Mutating a nanobody against holo-[acyl-carrier-protein] synthase

The surface this nanobody covers on bacterial holo-[acyl-carrier-protein] synthase is made of helical stretches and short connecting loops, with a mix of hydrophobic, polar and charged side chains. Every structure here, and every conclusion about binding, comes from computational prediction rather than measurement.

Target sequence: MVKGVGIDIVSVKRIEKILNTYGYRFIKRILSDSELKELEKKGNTAEFLAGRFAVKEAITKTLDKATPFNQIEIIYNENSKPMVRNFPDIFISISHEKDFAIAVAIRVKI

Starting nanobody: QVQLQESGGGLVQAGGSLRLSCAASGRTYGINAVGWFRQAPGKEREFVAAIKWFEGGTKYVDSVKGRFTISRDNSKNTVYLEMNSLKPEDTAVYYCGASLEPGPLSSSTGSYDYWGQGTQVTVSS

The two are predicted to dock like this:
């Protein structure tokens, strides 16, 4: 049974403007330590952050209590599907199209 | 850490053109701005142009406005300086610098945390 649904869309250009203003401080507020290591291997910081911002906004909409984004850890299973560490009741998907990222989170009753 | 490598310098006749490249590697997500500076023999390093790393705000010294264009390639972690209508007084070693601090683009060398090794530009009359 579905307990909550969250969706969010994020402009890559908006993320670029935030990065120009706050720099690394913004990145540290959004990403967990493991996600920071993942970002170090990527060449497109704003696109990566747009996806993680969108999915963490979507996840937050399904939660009863606000959780800092850098404490929400996105990981991947053996089939390369994104998951939320320590939230087995939350299912997510992230998509990118040009200048946008969109994400959905579905929280279920277990 | 960030590493910067300039390329594209050389010898050119007055009125000619060159394109310099500044390739960044390492922890490039920490970069907020890249600037080009130049240093002629016996002179201090002077500001030429700067660009915001993530959004393309730019700043130029007046003497190069209309002749030089700074740009960024989103996919290559590379900043370019297109230099047109070159003059003998543009002769210098050109350095790129990276700033890790957010804020307005700076013309001060002290605002840049990492530097490349430089590339020589020589403009003959």
């Amino acid at each position: 049974m579905v307990k909550g649904v969250g969706i969010d869309i994020v402009s890559v250009k908006r993320i670029e403007k935030i990065l120009n203003t706050y720099g690394y401080r913004f990145i540290k507020r959004i990403l967990s330590d493991s996600e920071l290591k993942e970002l170090e291997k990527k060449g497109n910081t704003a696109e990566f952050l747009a996806g993680r911002f969108a999915v963490k906004e979507a996840i937050t909409k399904t939660l009863d209590k606000a959780t800092p984004f850098n404490q929400i850890e996105i990981i991947y299973n053996e089939n390369s599907k994104p998951m939320v560490r320590n939230f087995p009741d939350i299912f997510i998907s992230i998509s990118h199209e040009k200048d946008f990222a969109i994400a959905v989170a579905i929280r279920v009753k277990i | 850490q960030v590493q910067l490598q300039e390329s594209g310098g050389g010898l050119v006749q007055a009125g000619g053109s060159l394109r310099l490249s500044c390739a960044a590697s390492g922890r490039t997500y920490g970069i907020n701005a890249v600037g080009w500076f130049r240093q002629a023999p016996g002179k201090e390093r002077e500001f030429v142009a700067a660009i915001k790393w993530f959004e393309g705000g730019t700043k130029y010294v007046d003497s190069v406005k209309g002749r030089f264009t700074i740009s960024r390639d989103n996919s290559k972690n590379t900043v370019y300086l297109e230099m047109n209508s070159l003059k003998p007084e543009d002769t210098a070693v050109y350095y790129c610098g990276a700033s890790l601090e957010p804020g307005p683009l700076s013309s001060s060398t002290g605002s840049y945390d990492y530097w490349g090794q430089g590339t020589q530009v020589t403009v003959s009359s």

Numbering is sequential along each chain, not by an antibody scheme. Mutations are always in the binder, and each mutant is compared with the reference, the best design so far.

The first mutation is G30Y, in CDR1. The starting design has no reliable pose, so Gly30 has no contacts to assign. The G30Y change seems to help predicted binding. Tyr30 rests against the target's Tyr24, plausibly offering that ring a surface that glycine cannot. This mutant becomes the reference.

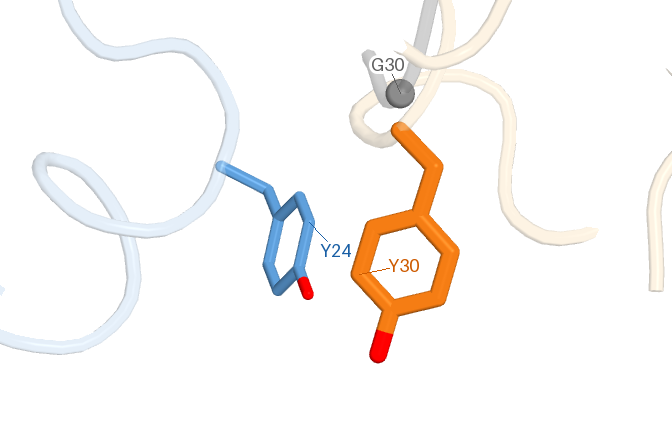
G30Y beside the target's Tyr24, with the old side chain gray, the new one orange and target residues blue. In every panel, a dashed line is a polar contact in that particular model; the text goes by what most predictions agree on, which may be fewer bonds.

Y29W changes the neighboring tyrosine, which lies against the target's Ile27, Leu36, Leu39 and Glu40. The mutant is predicted to be a better binder, and is kept. Trp29 retains those partners, adds Tyr24 and Lys28, and hydrogen-bonds to Glu40. The larger indole probably covers more of this mostly hydrophobic patch. The binder's framework Asn74 also gains a backbone-to-backbone hydrogen bond with the target's Asn44.

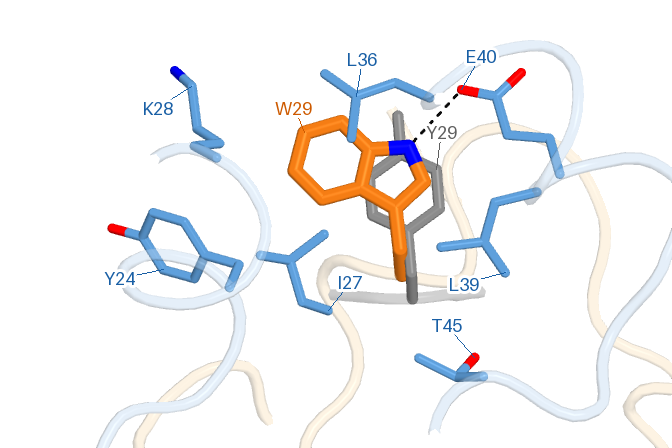
Y29W among the target's Tyr24, Ile27, Lys28, Leu36, Leu39 and Glu40.

L100T replaces a CDR3 leucine that only grazes the target's Tyr24. Think of L100T as an upgrade to predicted binding, and the new reference. Thr100 grazes Tyr24 just as lightly, so the contacts do not explain the gain.

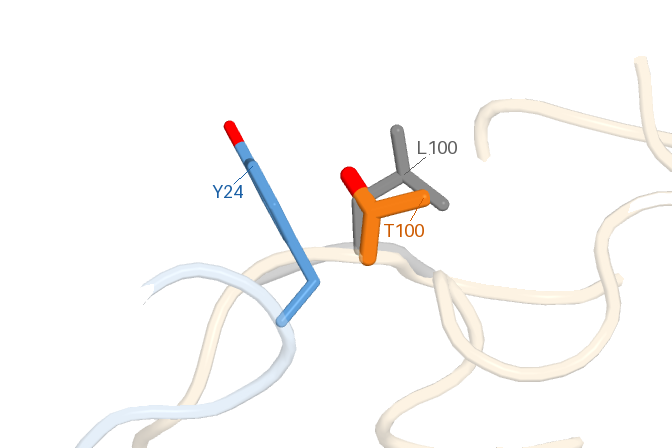
L100T near the target's Tyr24.

G26L adds a side chain in CDR1, where Gly26 brushes the target's Glu40. The bottom line on G26L is much poorer predicted binding. The backbones of the binder's Leu26 and Arg27 now hydrogen-bond to Glu40, but Trp29 loses its own bond to Glu40 and its contacts with the target's Lys28 and Leu39. The loop may need glycine's flexibility. The reference stays.

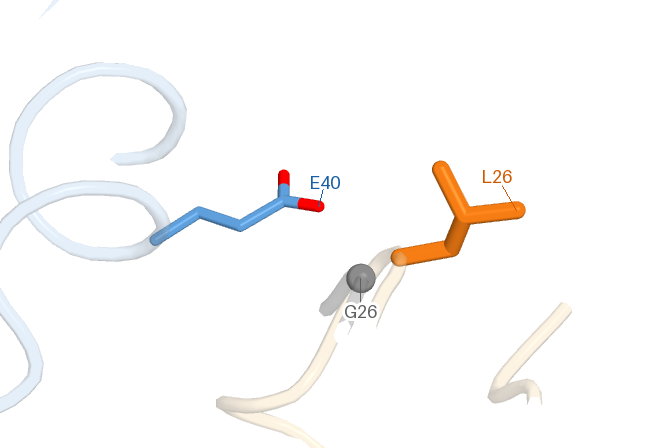
G26L near the target's Glu40.

G26T puts a smaller, polar residue in place of the same glycine at the edge of the target's Glu40. As for G26T, the binder ends up binding far worse in the model. Thr26 hardly meets Glu40, though the binder's Arg27 again bonds to it through the backbone. No lost contact explains the drop, which may reflect backbone shape. Gly26 remains.

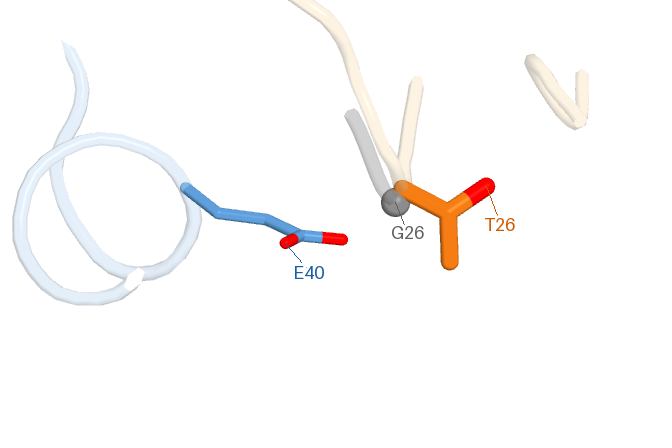
G26T near the target's Glu40.

V34I+E55S alters CDR1's Val34, which has no lasting target contact, and CDR2's Glu55, which touches and hydrogen-bonds to the target's Asn20. The pair seems to help predicted binding and is carried forward. Ile34 stays out of the interface, Ser55 only skims Asn20, and the binder's Trp29 loses the target's Leu39. Removing a negative charge near the target's Glu16 could help, but neither mutation can be credited alone.

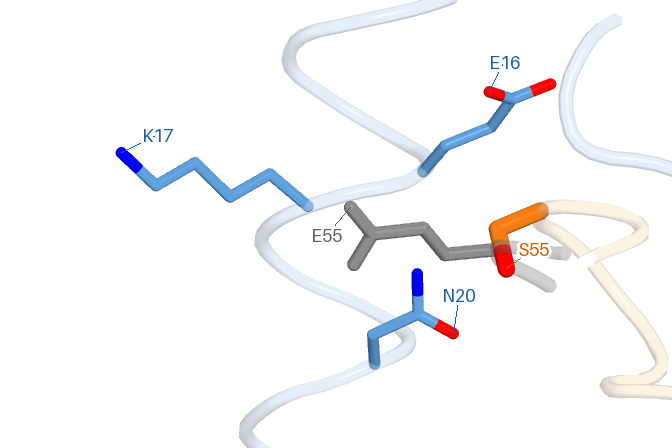
E55S near the target's Glu16, Lys17 and Asn20.

F54W enlarges a CDR2 ring that sits against the target's Leu19, Asn44 and Thr45. This is predicted to be a better binder, and it becomes the reference. Trp54 keeps those contacts and reaches Ile27, Ala46 and Leu49 as well, apparently filling a hydrophobic site that phenylalanine occupies only in part.

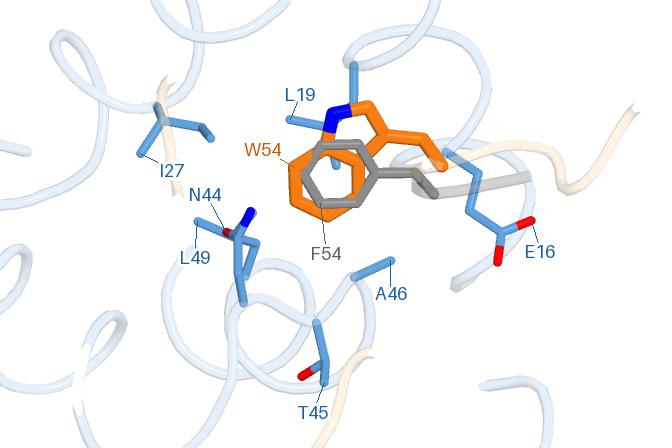
F54W among the target's Leu19, Ile27, Asn44, Thr45, Ala46 and Leu49.

R27Y+W53F changes the binder's Arg27, in faint contact with the target's Glu40, and Trp53, which leans on the target's Asn44 and hydrogen-bonds to its backbone. Think of the pair as a large downgrade to predicted binding. Phe53 still touches Asn44 but lacks the ring NH needed for that bond. Tyr27 gains a backbone bond to Glu40, and the binder's Thr28 and Asn74 gain bonds to Asn44. The missing Trp53 bond is a plausible cause, though the two mutations are not separated. Neither is kept.

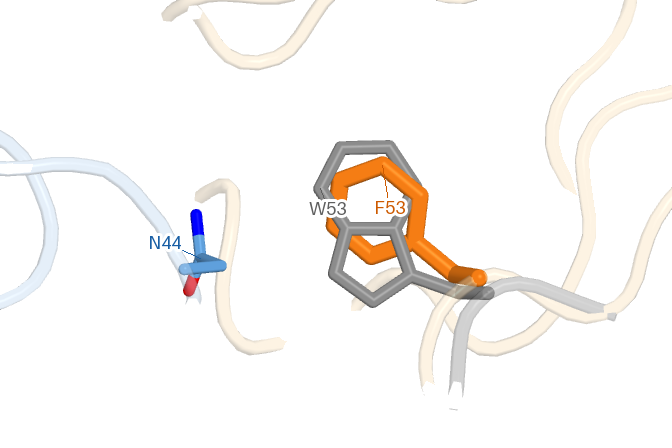
W53F beside the target's Asn44.

W54T shrinks the tryptophan that spans the target's Leu19, Ile27, Asn44, Thr45, Ala46 and Leu49. The bottom line is poorer predicted binding, so Trp54 stays. Thr54 holds only Leu19 and Ala46, and the binder's Thr28 and Trp53 lose their hydrogen bonds to Asn44. The indole may both fill its site and steady the neighboring contacts.

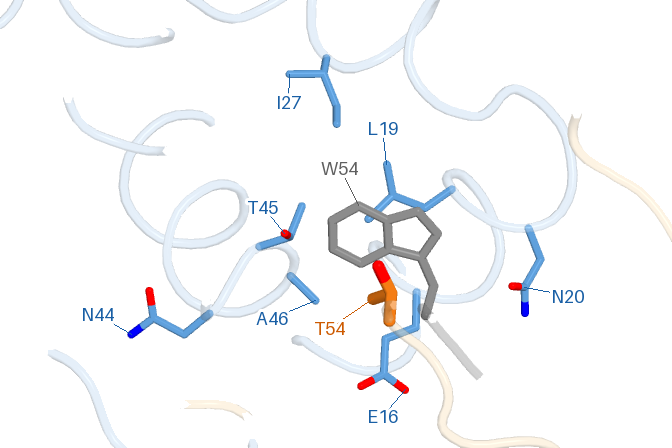
W54T with the target's Leu19, Ile27, Asn44, Thr45 and Ala46.

Y30I+S55N replaces the binder's Tyr30, resting on the target's Tyr24, and Ser55, just within reach of the target's Asn20. With this pair, the binder ends up binding better in the model, and the mutant becomes the reference. Ile30 maintains the Tyr24 contact, so a ring seems unnecessary there. Asn55 settles against Asn20, as does the binder's Trp54. Closer contact around Asn20 may explain the gain, but either mutation could be responsible.

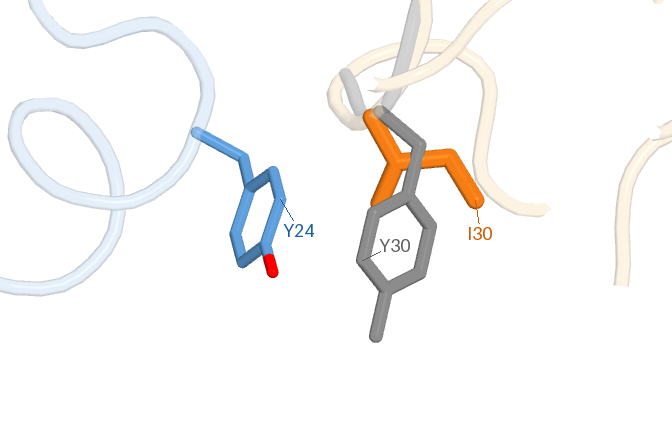
Y30I beside the target's Tyr24.

W29Y+N55S restores two earlier residues. The binder's Trp29 touches the target's Tyr24, Ile27, Lys28, Leu36 and Glu40, hydrogen-bonding to the last, while Asn55 lies against Asn20. The change seems to hurt predicted binding badly and is dropped. Tyr29 trades Lys28 for Leu39 and keeps a bond to Glu40. Ser55 bonds to Asn20, and the binder's Arg27 to Tyr24, but Thr28 and Trp53 lose their hold on the target's Asn44. That loss may matter most, though it cannot be pinned on one mutation.

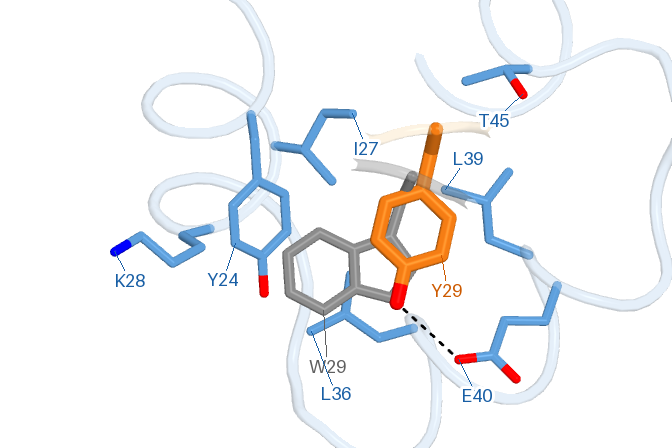
W29Y among the target's Tyr24, Ile27, Lys28, Leu36, Leu39 and Glu40.

W29I puts an aliphatic side chain in place of the same tryptophan, which covers the target's Ile27 and Lys28 and bonds to Glu40. The mutant is predicted to be a far worse binder. Ile29 touches Tyr24, Leu36, Leu39, Glu40 and Asn44, but misses Ile27 and Lys28 and has no side-chain donor. The binder's Asn77 loses its bond to the Glu40 backbone, while Arg27 gains one to Tyr24. Hydrophobicity alone appears insufficient here, and Trp29 stays.

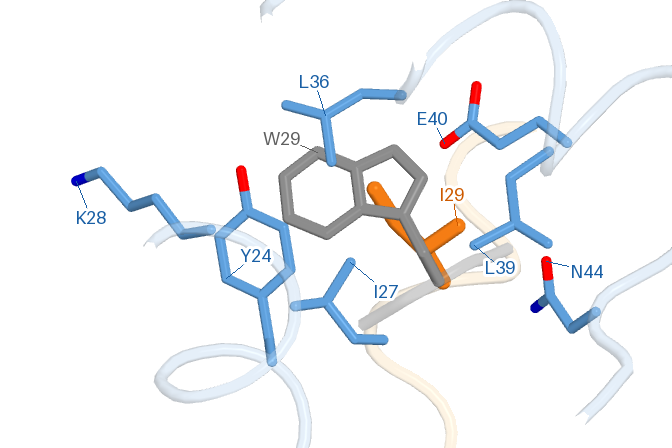
W29I with the target's Tyr24, Ile27, Lys28, Leu36, Glu40 and Asn44.

W54F returns to phenylalanine where Trp54 now stretches from the target's Leu19 and Asn20 to Leu49. Think of W54F as a steep downgrade to predicted binding. Phe54 touches Glu16, Leu19 and Thr45, with a backbone bond to Asn20. The binder's Asn32 and Asn55 gain bonds to the target's Leu19 backbone and Glu16, respectively, but Thr28 and Trp53 again let go of Asn44. CDR2 seems to shift toward Glu16. Since the smaller threonine costs less, size is not the whole explanation. The reference holds.

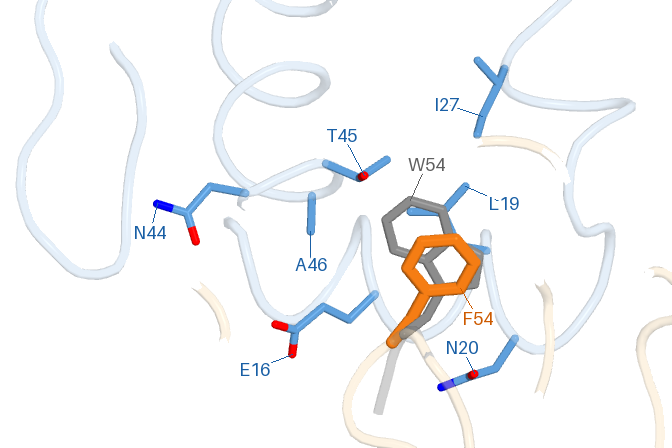
W54F with the target's Glu16, Leu19, Asn20, Asn44 and Thr45.

G26P+R27I changes two CDR1 residues that both skim the target's Glu40. The bottom line is much poorer predicted binding, and neither is kept. The new residues skim Glu40 too. The binder's Asn55 gains a bond to the target's Glu16, but Trp53 loses its bond to Asn44, Trp54 leaves Asn20, and Asn74 leaves Thr45. Rigid proline may distort the loop, although R27I could also contribute.

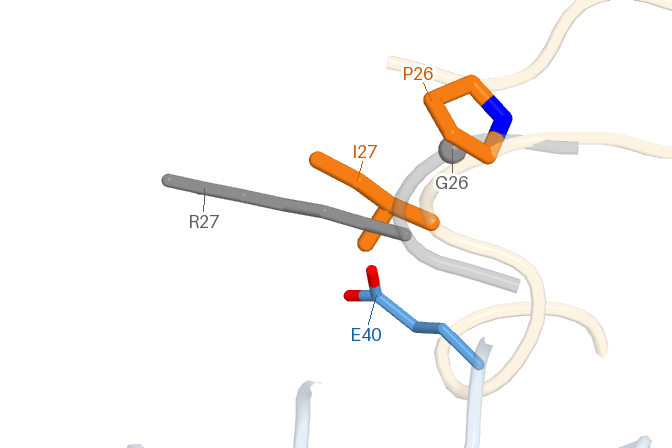
G26P+R27I near the target's Glu40.

G26Y places an aromatic ring at the glycine bordering the target's Glu40. As for G26Y, the binder ends up binding worse in the model. Tyr26 makes only glancing contact, the binder's Arg27 gains the backbone bond to Glu40, and Trp54 loses the target's Asn20. Every replacement tried here falls short, suggesting that the loop depends on glycine's backbone freedom. Gly26 stays.

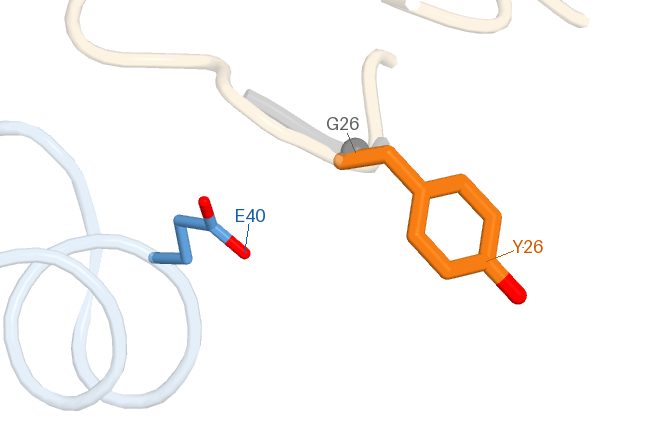
G26Y near the target's Glu40.

T28E introduces a charge at CDR1's Thr28, whose backbone hydrogen-bonds to the target's Asn44. The change seems to hurt predicted binding severely and is not kept. Glu28 finds no stable partner. The binder's Arg27 forms a salt bridge with the target's Glu40 and Trp54 reaches Glu16, but Trp29 loses Glu40 and Trp53 loses its bond to Asn44. A carboxylate so close to Glu40 may push the loop out of position.

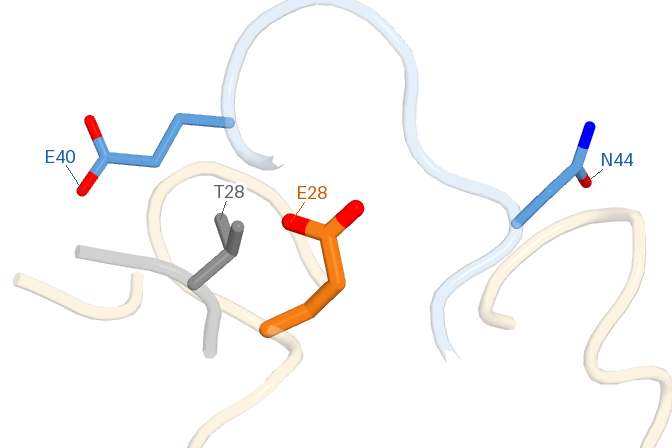
T28E near the target's Glu40 and Asn44.

The best design overall is the reference established by Y30I+S55N. Relative to the start it carries Y29W+G30I+V34I+F54W+E55N+L100T, with far better predicted binding and a confidently modelled interface.

Final nanobody: QVQLQESGGGLVQAGGSLRLSCAASGRTWIINAIGWFRQAPGKEREFVAAIKWWNGGTKYVDSVKGRFTISRDNSKNTVYLEMNSLKPEDTAVYYCGASTEPGPLSSSTGSYDYWGQGTQVTVSS

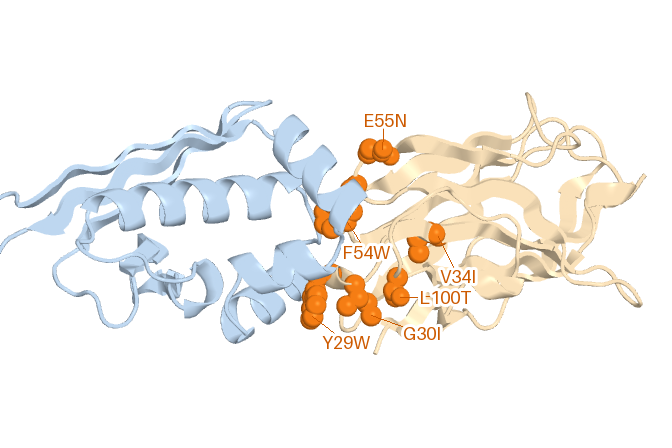
The final complex, with the target pale blue, the binder pale orange and side chains that differ from the start as orange spheres.

Against this target, the predictions favor tryptophans at two binder positions. Trp29 covers the target's Tyr24, Ile27, Lys28 and Leu36 and bonds to Glu40, while Trp54 fills the site lined by Leu19, Ile27, Ala46 and Leu49. They also favor preserving the hydrogen bonds to the target's Asn44 from the binder's Thr28, Trp53 and framework Asn74 and Asn77. At the edges, the favored design has a hydrophobic residue at position 30 against the target's Tyr24, a neutral polar one at 55 against Asn20, and CDR3's Pro102 against Thr21 and Tyr22.

The predictions argue against smaller side chains at binder positions 29 and 54, any replacement tried for Gly26, and glutamate at 28. They also discourage trading established contacts for new polar ones, since an extra hydrogen bond or salt bridge repeatedly accompanies weaker predicted binding when the tryptophans or the bonds to the target's Asn44 are disturbed.